User: A tryptophan in a loop of my target, a NUDIX domain-containing protein from a Chloroflexota bacterium, lies against my nanobody's CDR3. What surrounds it?

Target: MWVQVAANVAVERDDGLLLVKLNYGPRSGRWALPGGLVEDDETTEAAARRETEEETGLRVELDGLLTTWMRPGFPVLVVIYRGRIVGGDLKPAPEEASDVAFFPRAELPPLAELAWPSTAHGVDTWRAFETPRP

Starting nanobody: QVQLVESGGGLVQAGGSLRLSCAASGIISRINFEGWYRQAPGKERELVAGIRLDRGTTYYADSVKGRFTISRDNAKNTVYLQMNSLKPEDTAVYYCAASDSKSGLNIYWGQGTQVTVSS

The two are predicted to dock like this:
């Protein structure tokens, strides 16, 4: 069996989540997690960091796996990491995104404004994962 | 954007052959995967055969291995599905699909072509 792998990152800062507003494809104008397809000779972690920097200008380190998404008959497995900023300057890549922004947990975009079911799953999981700390 | 147009479906007797074609147009430089899906009435759409454009790697569902062959004519931006030794259970609407090279999650679909295999 052969599947493509996409690696995405829930990049968090304070109590906010980084999303990118797509400017291409049938879901243009909707928000997605930064990430993209894993290339040959590349780990999922490397792809996650590379795609995040390409799309947002931010260098990130990964803090572990958040979740995965897959559905039967769909030839892509989505791997979603948690990440934190270690450098760079927030800036949308003009060929891929019209905007990048951190969304506070209480102000996350509604389902209709999210690009893909994998995005919705990642956002929902991130929201639940960061329950209030003592 | 990417547009996909299927052709080649029809009615055929069991044991016969059909060749499906899928012509792609538009911004095709952003496509890295093309495939054929099928959907029989009351069933979910399933991937039947696929081809990775950058490597030429092919995939086949177990139910069609040895009977179906996917191929691509890069000059015409056309993907083919040669279907041999057809069975009544191959009866379905066949869809061409393509996915983008960046996310893999933008799936472009053709409108489908009916394949009916009579016993």
């Amino acid at each position: 069996m052969w599947v493509q792998v996409a690696a995405n990152v829930a990049v968090e800062r304070d109590d906010g989540l980084l999303l990118v507003k797509l400017n291409y494809g049938p879901r243009s104008g909707r928000w997605a997690l930064p990430g993209g397809l894993v290339e040959d000779d590349e780990t999922t972690e490397a792809a996650a960091r590379r795609e995040t920097e390409e799309e947002t200008g931010l260098r990130v380190e990964l803090d572990g796996l958040l979740t995965t998404w897959m559905r039967p008959g769909f030839p892509v497995l989505v791997v979603i990491y948690r990440g934190r900023i270690v450098g760079g300057d927030l800036k949308p890549a003009p060929e891929e995104a019209s905007d990048v922004a951190f969304f506070p947990r209480a102000e996350l975009p509604p389902l209709a404004e999210l690009a893909w079911p994998s995005t919705a799953h990642g956002v929902d999981t991130w929201r639940a994962f960061e329950t209030p700390r003592p | 954007q990417v547009q996909l147009v299927e052709s080649g479906g029809g009615l055929v007797q069991a044991g016969g052959s059909l060749r499906l074609s899928c012509a792609a147009s538009g911004i095709i430089s952003r496509i890295n995967f093309e495939g054929w899906y099928r959907q029989a009435p009351g069933k979910e759409r399933e991937l039947v055969a696929g081809i990775r454009l950058d490597r030429g790697t092919t995939y086949y569902a177990d139910s069609v291995k040895g009977r179906f062959t996917i191929s691509r004519d890069n000059a015409k931006n056309t993907v083919y599905l040669q279907m041999n030794s057809l069975k009544p259970e191959d009866t379905a609407v066949y869809y061409c699909a393509a996915s983008d090279s960046k996310s893999g999650l933008n799936i472009y679909w053709g409108q489908g072509t009916q394949v009916t295999v009579s016993s």

Reply: That is W116, numbering each chain sequentially rather than by an antibody scheme. Nearby, the target offers hydrophobic F74, V76 and V78, and an acidic cluster of E51, E54, E55 and E96. Every structure and binding outcome here is computed, with nothing measured.

User: Does R52->L + L105->M loosen the binder's predicted hold?

Reply: Binder R52 in CDR2 forms a salt bridge with target D40, while L105 in CDR3 rests against target F74, V76, V78 and W116. The predicted hold is about the same, so the start remains the working design. L52 only grazes target Q4, and M105 trades target V78 for W69. Methionine plausibly serves as a similar hydrophobic filler.

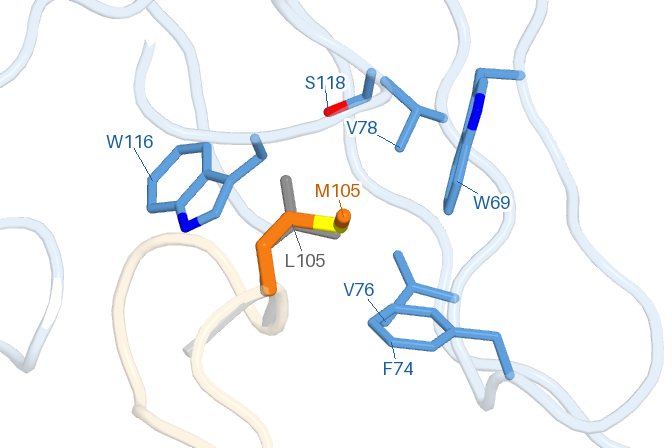
L105->M beside target W69, F74, V76 and W116, with the old side chain gray, the new orange and target residues blue. Only one of the repeated predictions is pictured each time, with dashes for its possible hydrogen bonds; a bond that most other predictions lack is treated as absent in the text.

User: Would G104->D + N106->D + I107->L strengthen the modelled grip?

Reply: In CDR3, G104 brushes target L37 and V76, N106 touches target P26 and hydrogen-bonds to W116, and I107 meets target F74. No, the predicted grip weakens, and the changes are dropped. No reliable pose emerges. Carboxylates may be costly beside hydrophobic surface, but no change is isolated.

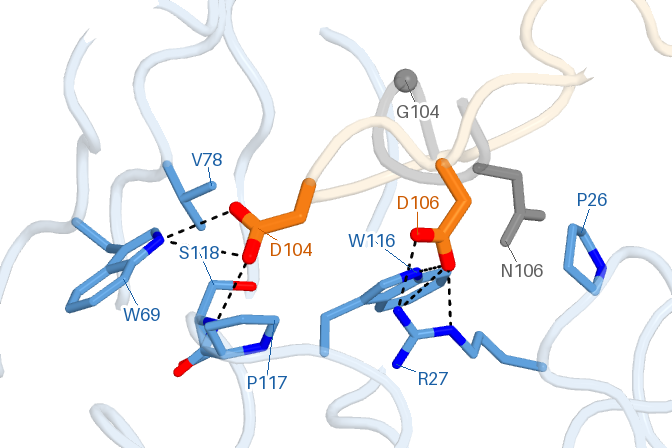
N106->D and G104->D with target P26, R27, W69 and W116.

User: If we make T57->N + S99->L + I107->V, are we expected to lose affinity?

Reply: T57 in CDR2 has no stable contact, S99 in CDR3 hydrogen-bonds to target Q4, and I107 touches target F74. No, predicted affinity rises, and this becomes the working design. N57 reaches target W2, L99 meets target P75, and V107 keeps the F74 contact. Binder N32 now bonds to target Q4, while L105 loses its packing on target V76. Broader packing may explain the gain, though the credit cannot be divided.

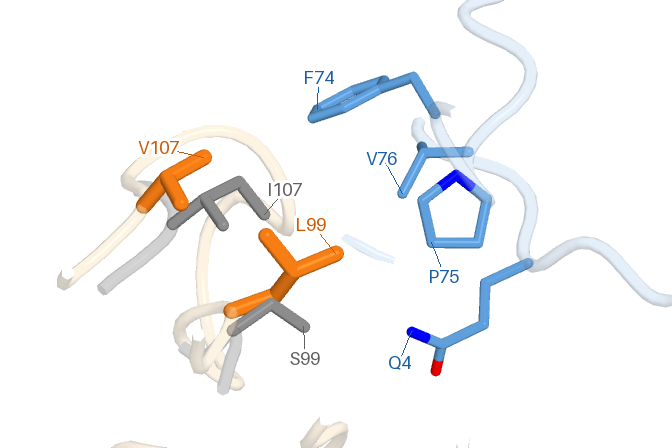
S99->L and I107->V with target Q4, F74, P75 and V76.

User: Is the nanobody predicted to bind better or worse after K102->Y + L105->Y?

Reply: K102 in CDR3 forms salt bridges across the target's acidic cluster and a backbone hydrogen bond with target L37. L105 touches target F74, V78 and W116. Far worse, by prediction, so neither change stays. The pose shifts: Y102 lies against target Y24, E95 and E96, while Y105 spreads over the hydrophobic patch and bonds to target S118. Those contacts probably cannot repay the lost charge pairing, although either change could contribute.

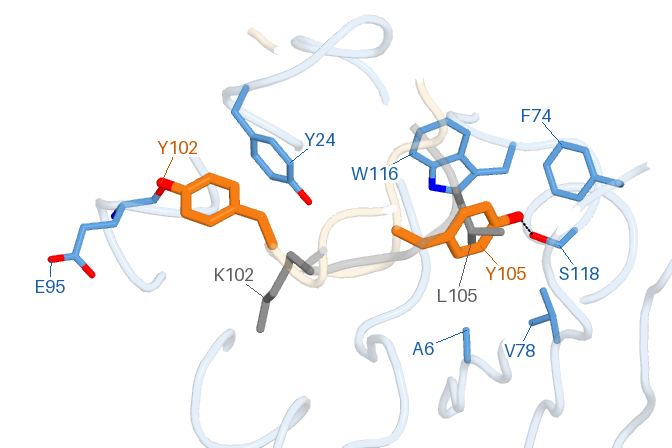
K102->Y and L105->Y with target Y24, F74, E95, W116 and S118.

User: Assess whether S103->D damages computed binding.

Reply: S103 in CDR3 leans on target W116. It does; predicted binding suffers, and serine stays. D103 keeps that contact and hydrogen-bonds to target Y24, but sits near target E55, and binder K102 loses its packing against target E51. Repulsion from the acidic cluster likely outweighs the new bond.

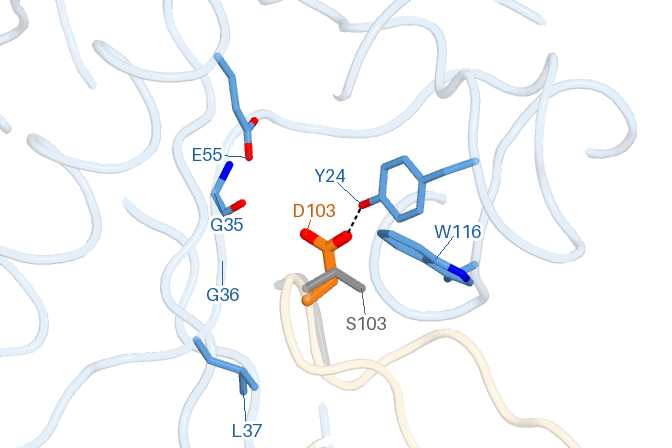
S103->D with target Y24, E55 and W116.

User: Does R55->Y reduce the binder's expected hold?

Reply: R55 in CDR2 forms a salt bridge with target D40. No, the modelled hold is essentially unaffected, and the working design keeps arginine. Tyrosine lies against that aspartate and hydrogen-bonds to it, suggesting that a neutral donor can stand in for the charge here.

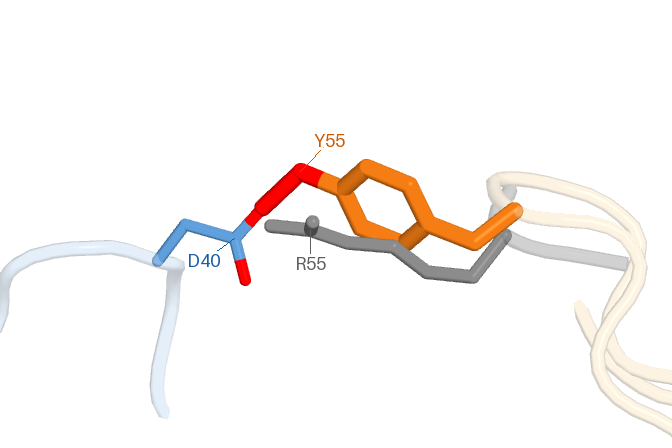
R55->Y with target D40.

User: Would R52->V + S103->M + L105->F tighten the modelled grip?

Reply: R52 at this stage only skims target W2, Q4 and D40. S103 touches target W116, as does L105, which also meets target F74 and V78. No, the predicted grip weakens greatly, and the set is discarded. The binder has no dependable placement. Larger side chains may crowd CDR3 around the target tryptophan, but there are no contacts to confirm it.

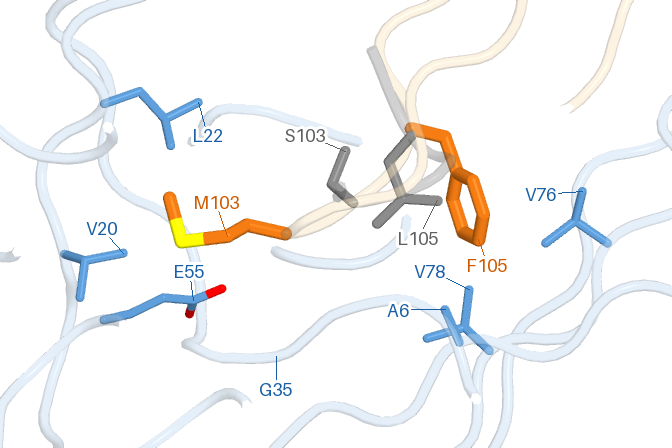
S103->M and L105->F with target A6, L22, E55, V76 and V78.

User: Do we lose computed affinity with G104->H + V107->L + Y108->L?

Reply: G104 lightly contacts target L37, F74 and V76, V107 sits on target F74, and Y108, also in CDR3, covers target G25 and P26. Yes, predicted affinity falls sharply, so the working design stands. The pose is uncertain. Histidine may not fit where glycine does, and removing the ring beside the target proline could add to the cost.

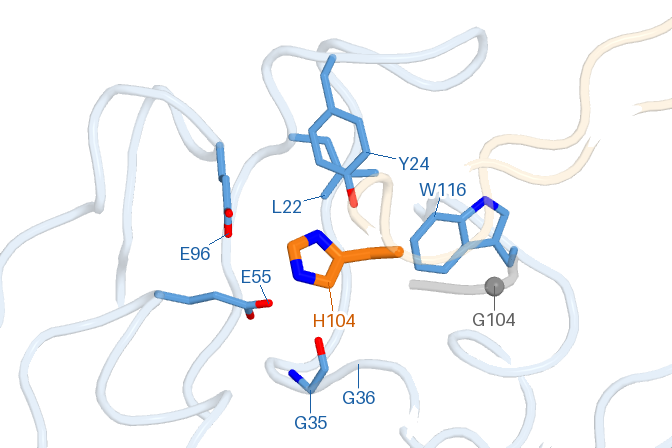
G104->H, laid onto the earlier design's pose, with target L22, Y24, E55 and W116.

User: Is predicted binding better or worse after N106->W alone?

Reply: Binder N106 nestles against target P26 and W116, hydrogen-bonding to the latter. Much worse, the prediction says, and asparagine stays. No convincing complex forms in the model. The position probably needs a compact polar group, whose fit and bonding a bulky indole cannot reproduce.

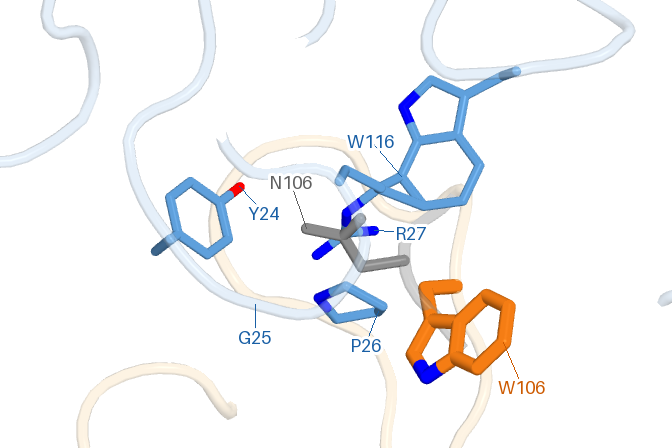
N106->W with target Y24, P26, R27 and W116.

User: Assess whether G104->I is expected to harm binding.

Reply: Binder G104 makes only glancing contact with target L37, F74 and V76. Computed binding suffers severely, and glycine is retained. The variant finds no trustworthy pose. Glycine may matter despite touching so little, because space is tight or the loop needs backbone angles that other residues resist.

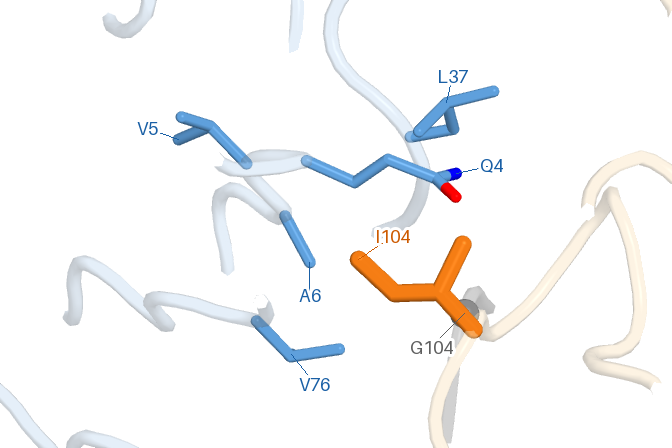
G104->I with target Q4, A6, L37 and V76.

User: Does Y59->F + S103->I + G104->D weaken the modelled hold?

Reply: Y59 in CDR2 touches target M1, S103 meets target W116, and G104 skirts the hydrophobic patch. Yes, the predicted hold is greatly reduced, and nothing carries forward. There is no reliable interface to inspect. Losing glycine is a plausible cause, given G104->I, though the other changes may also hurt.

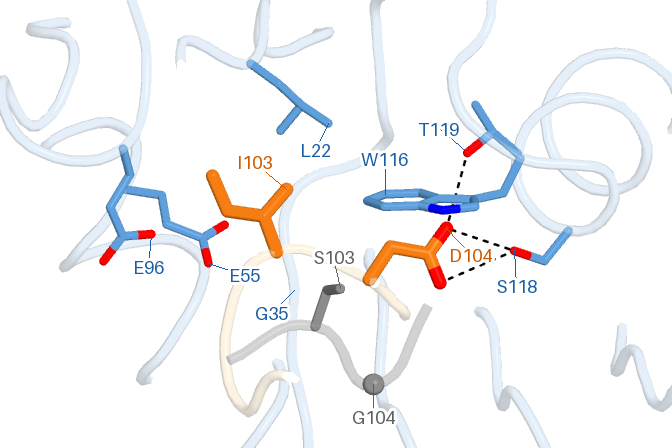
S103->I and G104->D with target L22, E55, E96 and W116.

User: Would N32->S strengthen the computed grip?

Reply: N32 in CDR1 hydrogen-bonds to target Q4. Yes, predicted binding strengthens, and S32 joins the working design. Serine keeps the bond, and binder Y37, A97 and W109 now gather on target F74. Meanwhile L99 loses target P75 and L105 loses target F74. The shorter side chain may let the nanobody settle differently, bringing framework residues Y37 and W109 into play.

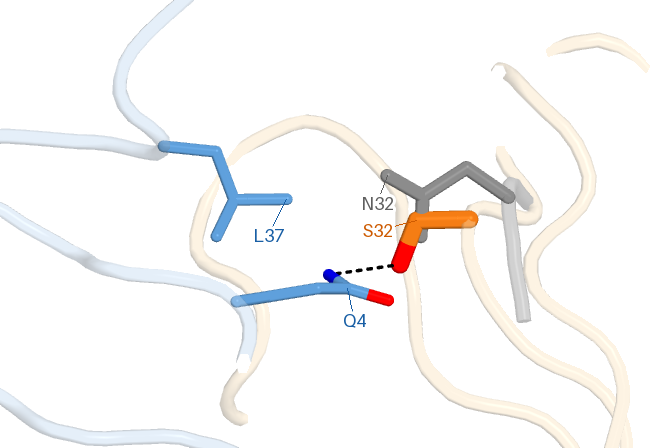
N32->S with target Q4 and L37.

User: If we make E34->V + D54->G, is affinity expected to drop?

Reply: E34 in CDR1 has no persistent target contact, and D54 in CDR2 sits near target D40. No, we gain predicted affinity, and both changes enter the working design. Neither new residue steadily touches the target, but binder R52 regains its salt bridge with target D40, and R55 now packs against that aspartate too. Removing a like charge probably helps, although contacts cannot tell us what V34 contributes.

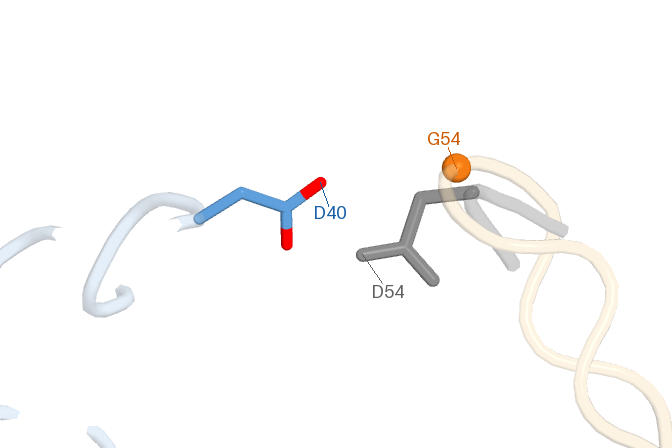
D54->G with target D40.

User: Would it be predicted to bind better or worse with F33->W + Y59->I + L105->V?

Reply: F33 in CDR1 touches target W2 and P75, and Y59 covers target M1 and W2. L105 contacts target V78 and W116, with a backbone hydrogen bond to target R71. Far worse in the model, so the working design is unchanged. W33 adds target F74, but I59 loses steady contact and V105 keeps only target W116. Binder N57 and T58 also release target W2. Thinner contact in both regions likely explains the loss.

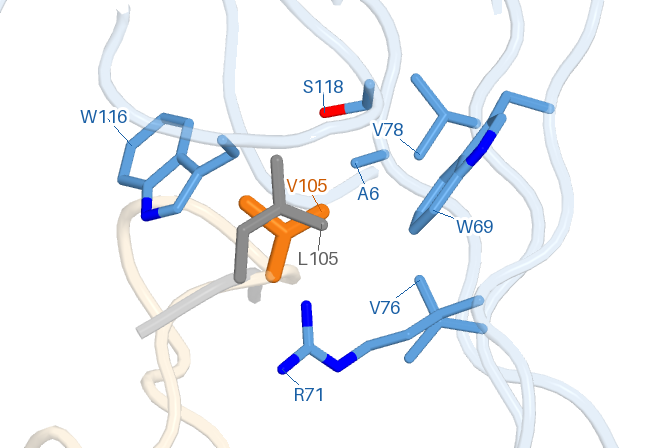
L105->V with target A6, R71, V78 and W116.

User: Assess whether S32->T + Y59->R + L105->V damages modelled binding.

Reply: S32 bonds to target Q4, Y59 lies over target M1 and W2, and L105 engages target R71, V78 and W116. It does; predicted binding suffers heavily, and the changes are set aside. T32 keeps its bond and adds target L37. R59 touches target W2 and bonds to its backbone, but loses M1. V105 meets target W69 and W116 while losing R71 and V78. Valine may be too short, but both trials containing it also replace Y59, so the cause stays open.

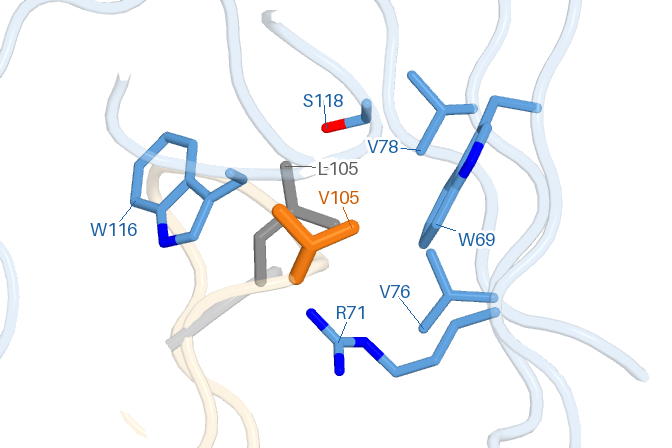
L105->V with target W69, R71, V78 and W116.

User: Does Y59->L + N106->L reduce the predicted hold?

Reply: Y59 rests on target M1 and W2, while N106 touches target P26 and bonds to W116. Yes, the expected hold is far weaker, and both original residues stay. The model cannot place this variant with confidence. Leucine offers neither tyrosine's ring nor asparagine's hydrogen-bonding amide, and either loss could matter.

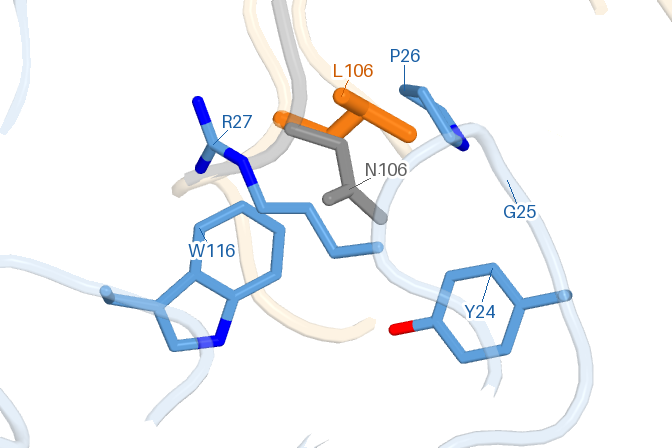
N106->L with target Y24, P26, R27 and W116.

User: Which design is best overall, and what does this target want?

Reply: The best is the working design carrying N32->S + E34->V + D54->G + T57->N + S99->L + I107->V. It is predicted to bind far better than the start, with a confidently modelled interface.

Its sequence: QVQLVESGGGLVQAGGSLRLSCAASGIISRISFVGWYRQAPGKERELVAGIRLGRGNTYYADSVKGRFTISRDNAKNTVYLQMNSLKPEDTAVYYCAALDSKSGLNVYWGQGTQVTVSS

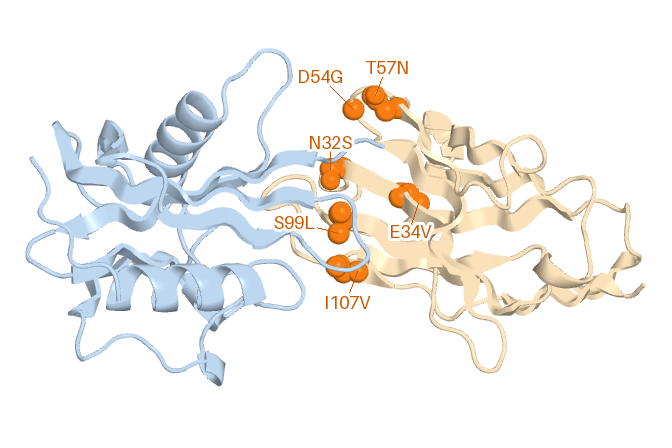
The whole final complex, with the target pale blue, the binder pale orange and side chains that differ from the start as orange spheres.

The predictions favor a CDR3 with positive K102 in the target's acidic cluster, small uncharged S103 beside target W116, and glycine at 104. Binder position 105 appears to suit leucine or methionine, and 106 a compact hydrogen-bonding asparagine. Around that core, they favor binder Y37, A97, L99, V107 and W109 enclosing target F74, and small polar S32 bonding to target Q4. Binder F33, N57 and Y59 cover target W2, while R52 and R55 pair with target D40, a more forgiving contact where tyrosine also serves at 55.

They argue against acidic side chains near target E55 or D40, and against bulk at binder 104 or 106. Replacing binder K102 or Y59, or putting valine or an aromatic residue at 105, also looks unfavorable, though that evidence comes only from combined changes.